# Side-chain replacements in a minibinder against a DUF2442 domain-containing protein

The binder covered a surface of loops and helices on a DUF2442 domain-containing protein from Coriobacteriia, where an acidic loop lay among basic and aromatic side chains. All binding outcomes described here, like the structures behind them, came from a model and were not measured.

Target sequence: MEFEYVPAVVQAVAGPNKTVFAYFSDGKITQIDIKPKISRGGVFAALEDDSFFANALTVLNGTVAWDVSGHFDPSNCIDVDPYVVYEAPIAADPLVDAAA

Starting binder, 93 residues: SKKEKILIKLSIEALKEAVKDPNKVPESIIKIGARFVLVNGTEKEKEEIRKLLSILGLEGEDLKLYQIPEDYAIEQLSHVNNKYIKKEIKKLQ

In the starting complex, binder E27, S28, K31 and R35 of helix 2 met the target loop carrying D79 and D81. Binder K64 and Y66, in a later loop, rested on target Y83, and binder H79 of helix 4 reached target N61, P74 and S75. Each mutant was compared with its parent, the best design at that point. All replacements were in the binder.

## N to A at position 23, R to W at position 35, Y to F at position 66

With A23, W35 and F66, predicted affinity fell. Binder R35 had formed a salt bridge with target D81, whereas W35 lay against target Y83. Binder F66 touched target E4 as well as Y83, and position 23 stayed peripheral. The lost charge pair was a plausible cause, though it was not isolated.

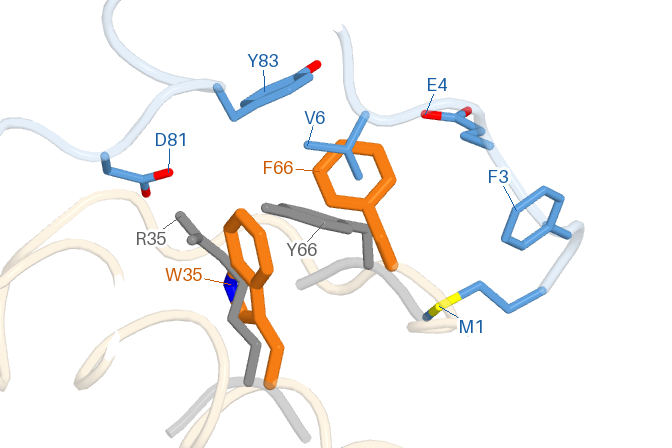
Y to F at position 66 and R to W at position 35 near target E4, D81 and Y83, with old side chains gray, new ones orange and target residues blue. Only one of the repeated predictions is pictured each time, with dashes for its possible hydrogen bonds; the text counts only contacts that most of the models share.

## N to E at position 23, P to S at position 26, L to P at position 65

Combining E23, S26 and P65 greatly reduced predicted binding, and the mutant could not be placed reliably. Of these loop positions, only P26 had been firmly engaged, against target S75 and C77. Removing one proline or adding another may have disturbed the backbone.

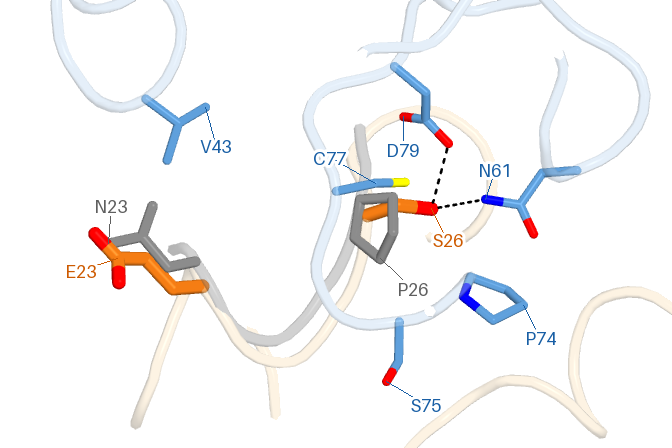
P to S at position 26 and N to E at position 23, with target V43, S75 and C77.

## S to F at position 28

The F28 mutant was expected to be a much weaker binder. In helix 2, S28 had hydrogen-bonded to target D79 through both backbone and side chain. No dependable binding mode emerged with phenylalanine, which lacks the hydroxyl and was probably too bulky for this close approach.

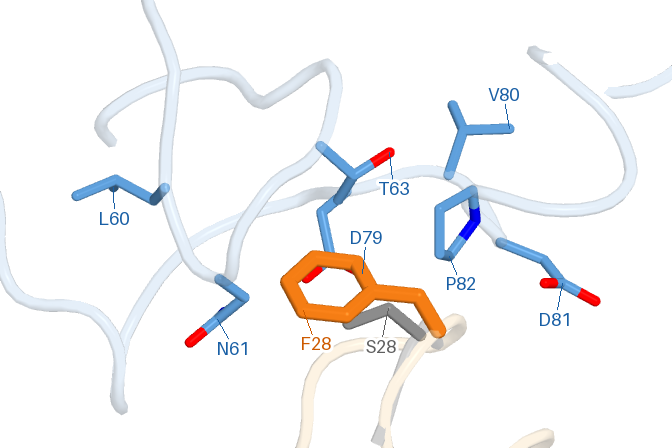
S to F at position 28, overlaid on the parent's pose, with target N61, T63 and D79.

## K to N at position 64

Predicted affinity rose with N64, and this mutant became the parent. The loop lysine had rested on target Y83, while the shorter, neutral asparagine hydrogen-bonded to target E87. Binder R35 also gained contact with target Y83. These gains apparently outweighed a new approach of binder D62 to the similarly charged target E87.

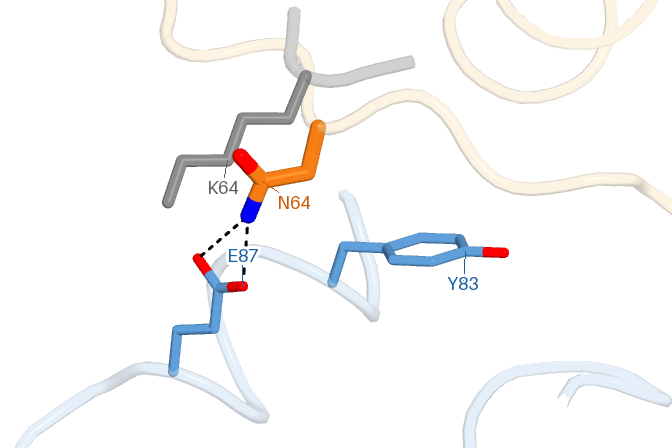
K to N at position 64, with target Y83 and E87.

## P to A at position 69

Alanine at 69 made predicted affinity far lower. The loop proline had lain against target Y5, and without it the binder's placement was uncertain. Proline rings sit well on aromatic faces and restrain the backbone, and alanine may have sacrificed both benefits.

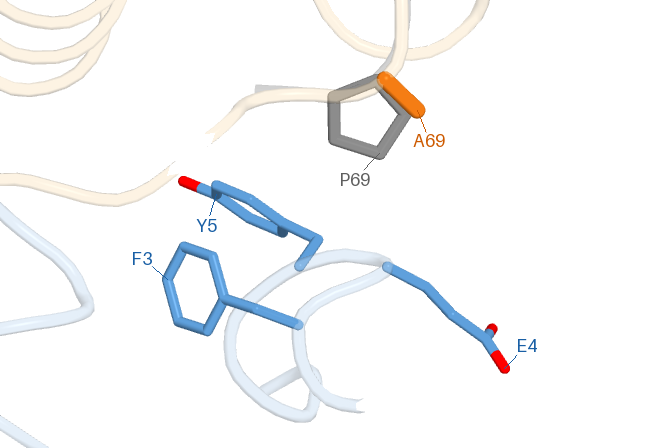
P to A at position 69, overlaid on the parent's pose, with target F3, E4 and Y5.

## E to V at position 27

Predicted binding was sharply reduced by V27. In the parent, E27 of helix 2 formed salt bridges with target K37 and R40, lay against F44 and made a backbone hydrogen bond to D79. Valine cannot pair with those basic residues, which may explain why no reliable complex was obtained.

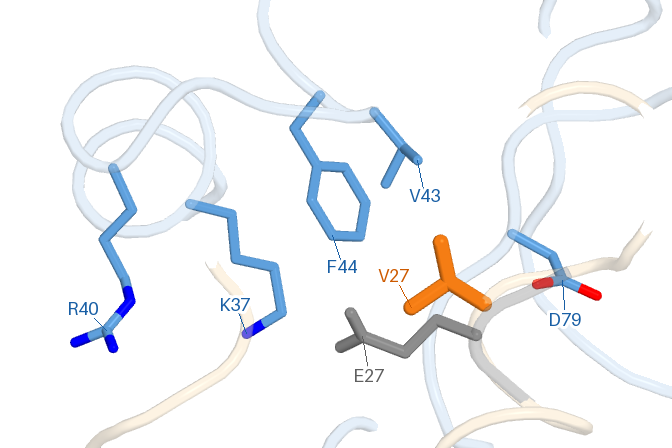
E to V at position 27, with target K37, R40, F44 and D79.

## R to F at position 35

With F35 alone, predicted affinity was lower. Arginine had paired with target D81 and leaned on Y83, but phenylalanine only grazed target Y5 and D81. The hydrogen bond from binder N64 to target E87 also disappeared, as did contact between binder P69 and target Y5. New contacts of binder Y66 and Y72 near the target's N terminus evidently did not compensate.

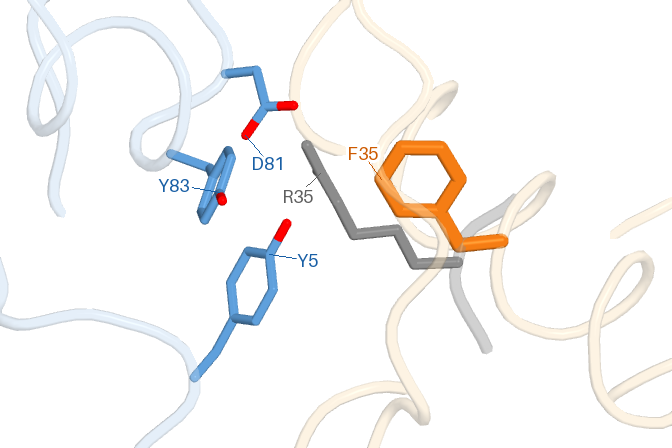
R to F at position 35, with target Y5, D81 and Y83.

## D to N at position 62

N62 improved predicted binding and was carried forward with N64. The loop aspartate had sat near target E87, whereas asparagine made no persistent target contact. Removing the charge at nearly constant size probably relieved repulsion. Binder P69 and Y72 also shifted from target Y5 to V6.

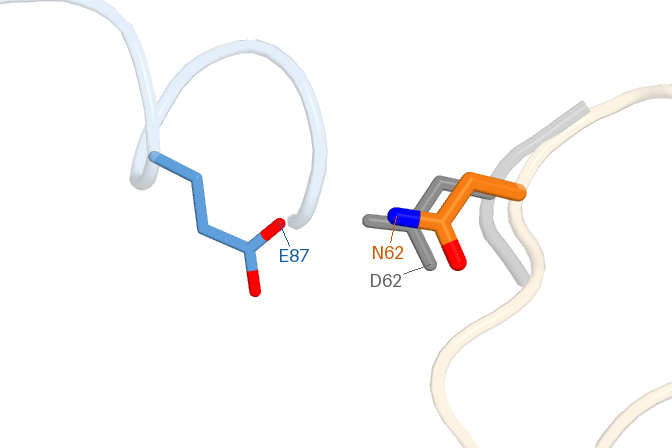
D to N at position 62, with target E87.

## P to R at position 26

Predicted affinity fell steeply with R26. Proline had rested on target S75 and C77. Arginine kept the C77 contact and added a salt bridge to target D79 and a hydrogen bond to the backbone of target P74. However, binder H79 lost its hydrogen bonds to target N61 and S75, and binder K31 approached the likewise positive target K37. The compact proline may have seated the surrounding interface in a way that mattered more than new polar contacts.

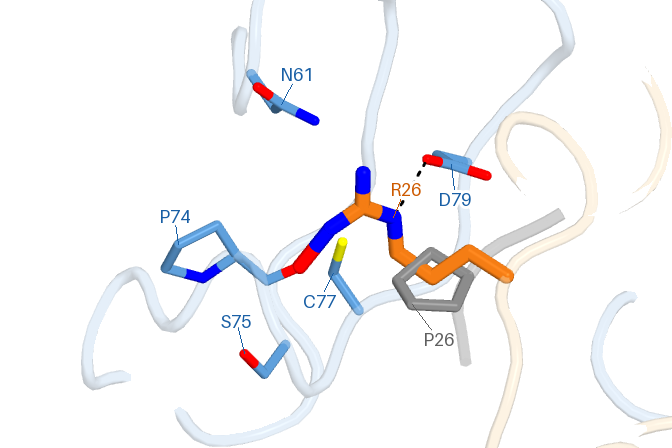
P to R at position 26, with target P74, S75, C77 and D79.

## K to L at position 31, G to A at position 33, Q to M at position 76

The mutant carrying L31, A33 and M76 was expected to be a stronger binder, and it became the parent. L31 still touched target D81 but lacked the lysine's salt bridge. In helix 4, M76 lay against target N61, whose backbone the glutamine had hydrogen-bonded, and binder H79 lost its own bond to that residue. Position 33 had no lasting target contact before or after, although alanine may have steadied helix 2. Better packing or helix stability could have offset the polar losses, but no single replacement could be credited.

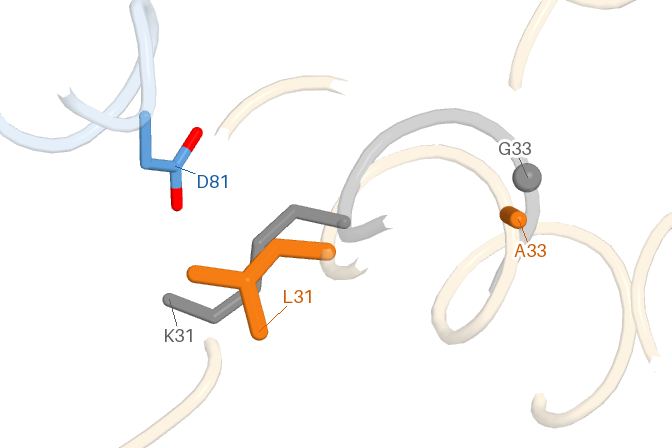
K to L at position 31 and G to A at position 33, with target D81.

## L to A at position 31

Predicted binding was essentially unchanged with A31, and the parent kept L31. Both side chains touched target D81, suggesting that the extra bulk of leucine contributed little.

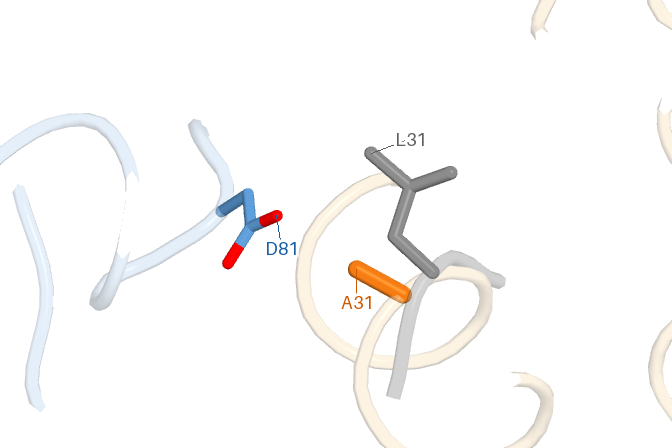
L to A at position 31, with target D81.

## E to D at position 27

D27 gave a far lower predicted affinity. Aspartate preserved the contacts with target R40, F44 and D79 but lost the salt bridge to K37. Gains elsewhere, binder N23 on target V43 and binder Y66 on target E87, did not rescue it. Aspartate is one methylene shorter, so reach appeared to matter as well as charge.

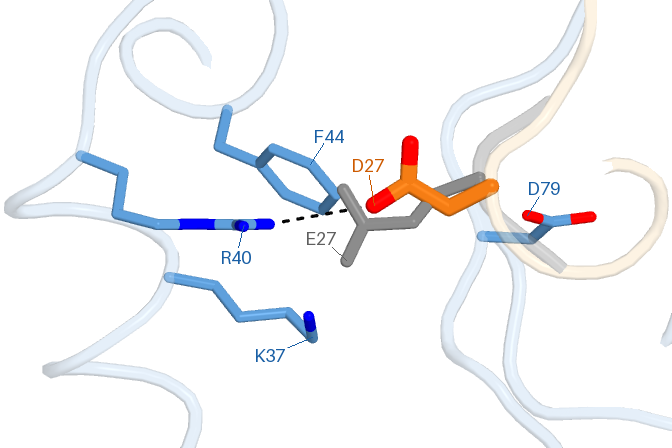
E to D at position 27, with target K37, R40, F44 and D79.

## L to R at position 65, P to L at position 69, D to Y at position 71

Together, R65, L69 and Y71 strongly reduced predicted binding and left the binding mode unresolved. Binder P69 had contacted target F3, E4 and Y5, while binder L65 and D71 had no stable target partners. The earlier A69 result made loss of the proline a likely cause, without excluding the other replacements.

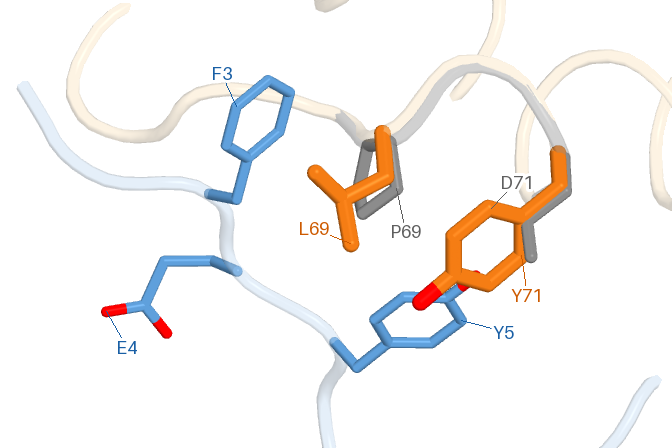
P to L at position 69 and D to Y at position 71, overlaid on the parent's pose, with target F3, E4 and Y5.

## Y to D at position 66

Predicted affinity fell with D66. The loop tyrosine had lain against target Y83 and hydrogen-bonded to E87, and aspartate held neither contact. Binder N64 traded its bond to target E87 for contact with Y83, from which binder I68 withdrew. A short acid probably suited this aromatic and acidic patch poorly.

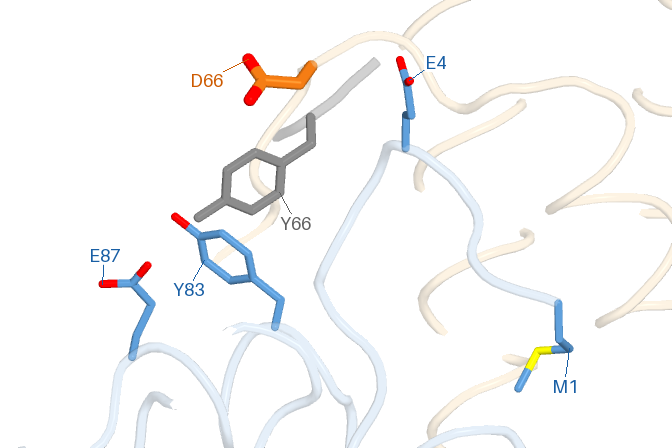
Y to D at position 66, with target E4, Y83 and E87.

## P to Y at position 69

A far weaker binder was expected with Y69. Where proline had spanned target F3, E4 and Y5, tyrosine engaged only Y5. Binder I32, V39 and Y66 gained contacts with target P82, F3 and V6, respectively, suggesting a rearranged interface. The larger ring apparently could not reproduce the fit or rigidity of proline.

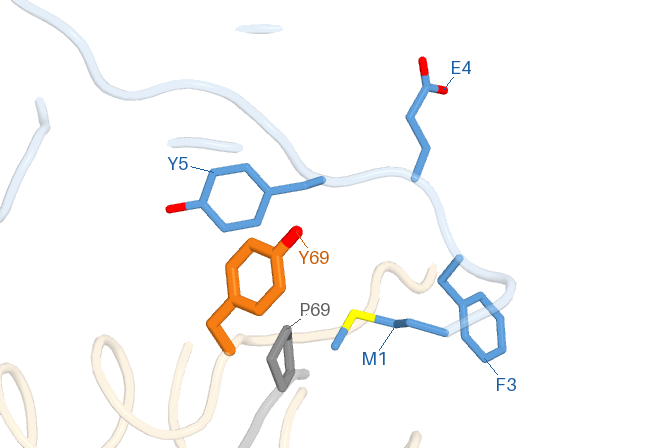
P to Y at position 69, with target F3, E4 and Y5.

## E to Y at position 27, N to Y at position 64, Y to R at position 66

With Y27, Y64 and R66, predicted affinity was much lower, and no trustworthy placement was found. The mutant lacked the glutamate that had paired with target K37 and R40, along with the side chains that had hydrogen-bonded to target E87. Given the other mutants at position 27, that replacement alone might have sufficed.

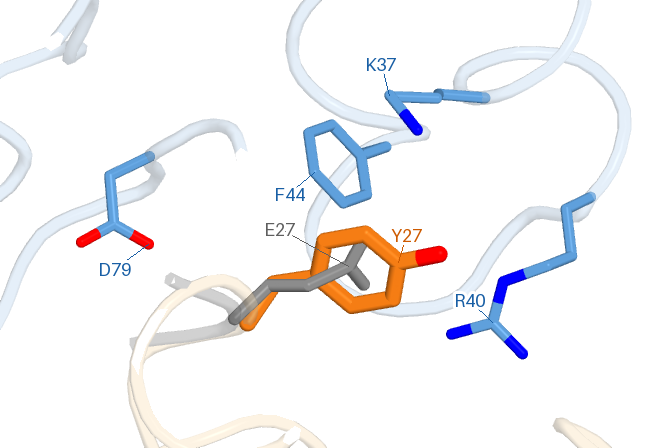
E to Y at position 27, with target K37, R40, F44 and D79.

## E to T at position 27

T27 severely reduced predicted binding. The complex was too uncertain for contacts to be assigned. Threonine is polar but short and uncharged, so it presumably could not stand in for glutamate beside target K37 and R40.

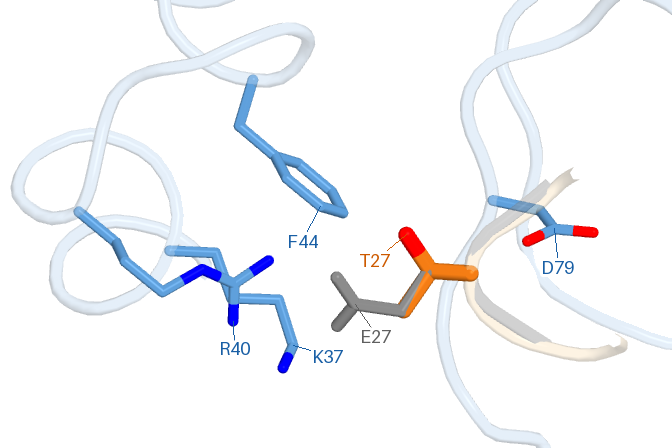
E to T at position 27, overlaid on the parent's pose, with target K37, R40, F44 and D79.

## Y to S at position 72

Predicted affinity fell sharply with S72. In helix 4, tyrosine had only brushed target V6, P82 and Y83, and serine just reached target Y5. Binder I32 also lost contact with target Y83. The light direct contacts hardly explained so large an effect, but the ring may have supported neighbouring side chains.

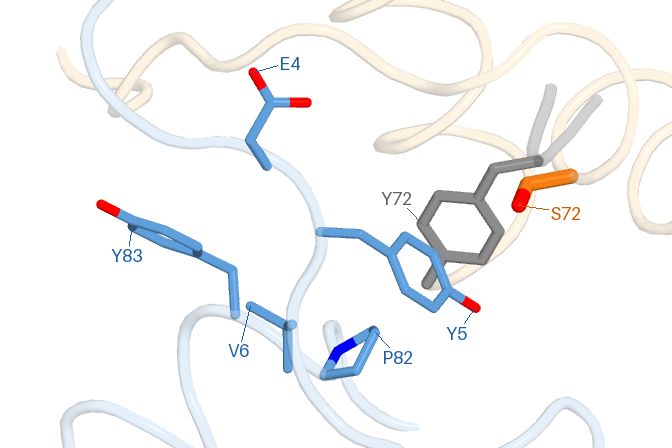
Y to S at position 72, with target Y5, V6, P82 and Y83.

## I to M at position 29

The M29 mutant was expected to be a much weaker binder. Both residues made only glancing contact with target N61 and P74, and binder Y66 gained packing against target E87. The contacts did not explain the result, though packing around helix 2 may have been disturbed.

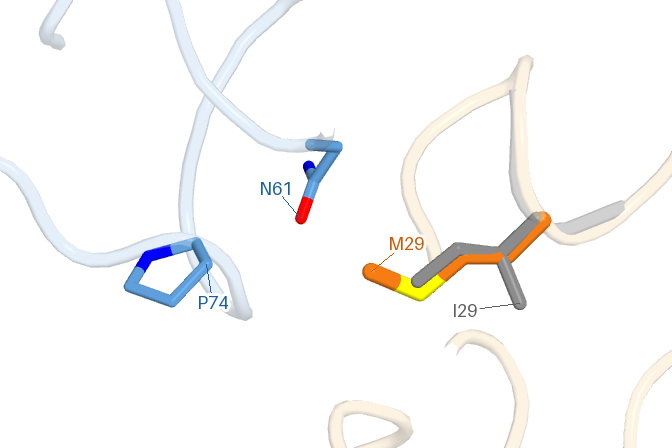
I to M at position 29, with target N61 and P74.

## The final design and the target's preferences

The best design combined K to L at position 31, G to A at position 33, D to N at position 62, K to N at position 64 and Q to M at position 76. Its predicted affinity was far higher than that of the starting binder, and its interface was modelled with confidence.

Final sequence: SKKEKILIKLSIEALKEAVKDPNKVPESIILIAARFVLVNGTEKEKEEIRKLLSILGLEGENLNLYQIPEDYAIEMLSHVNNKYIKKEIKKLQ

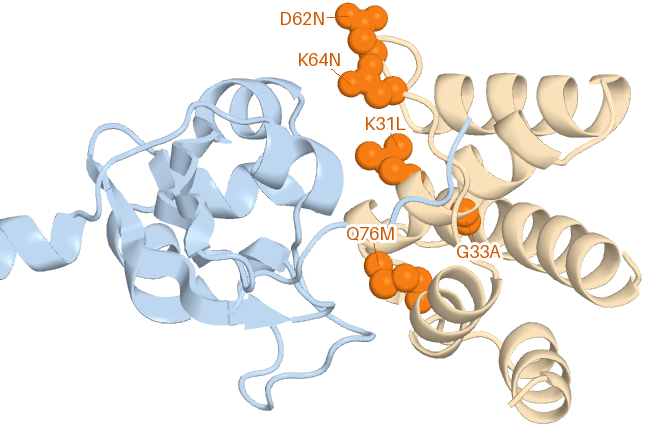
The final complex, with the target pale blue, the binder pale orange and side chains that differ from the start as orange spheres.

The predictions favored an interface anchored by binder P26, E27 and S28. These supplied a compact ring against target S75 and C77, an acid long enough to reach both target K37 and R40, and a small hydroxyl beside target D79. Binder R35, paired with target D81, was preferred to an aromatic residue, while position 31 accepted leucine or alanine. Binder E61 also met the target's basic pair, and binder H79 met target P74 and S75, but neither was varied.

Around target Y83 and E87, the predictions favored neutral side chains on the binder: asparagine at 62, a hydrogen-bonding asparagine at 64 and tyrosine at 66. Proline was preferred at binder position 69, against target F3, E4 and Y5. They disfavored binder acids near target E87, a shorter or uncharged residue at 27, bulk at 28 and loss of either interface proline. They also favored keeping binder I29 and Y72, however lightly these touched the target.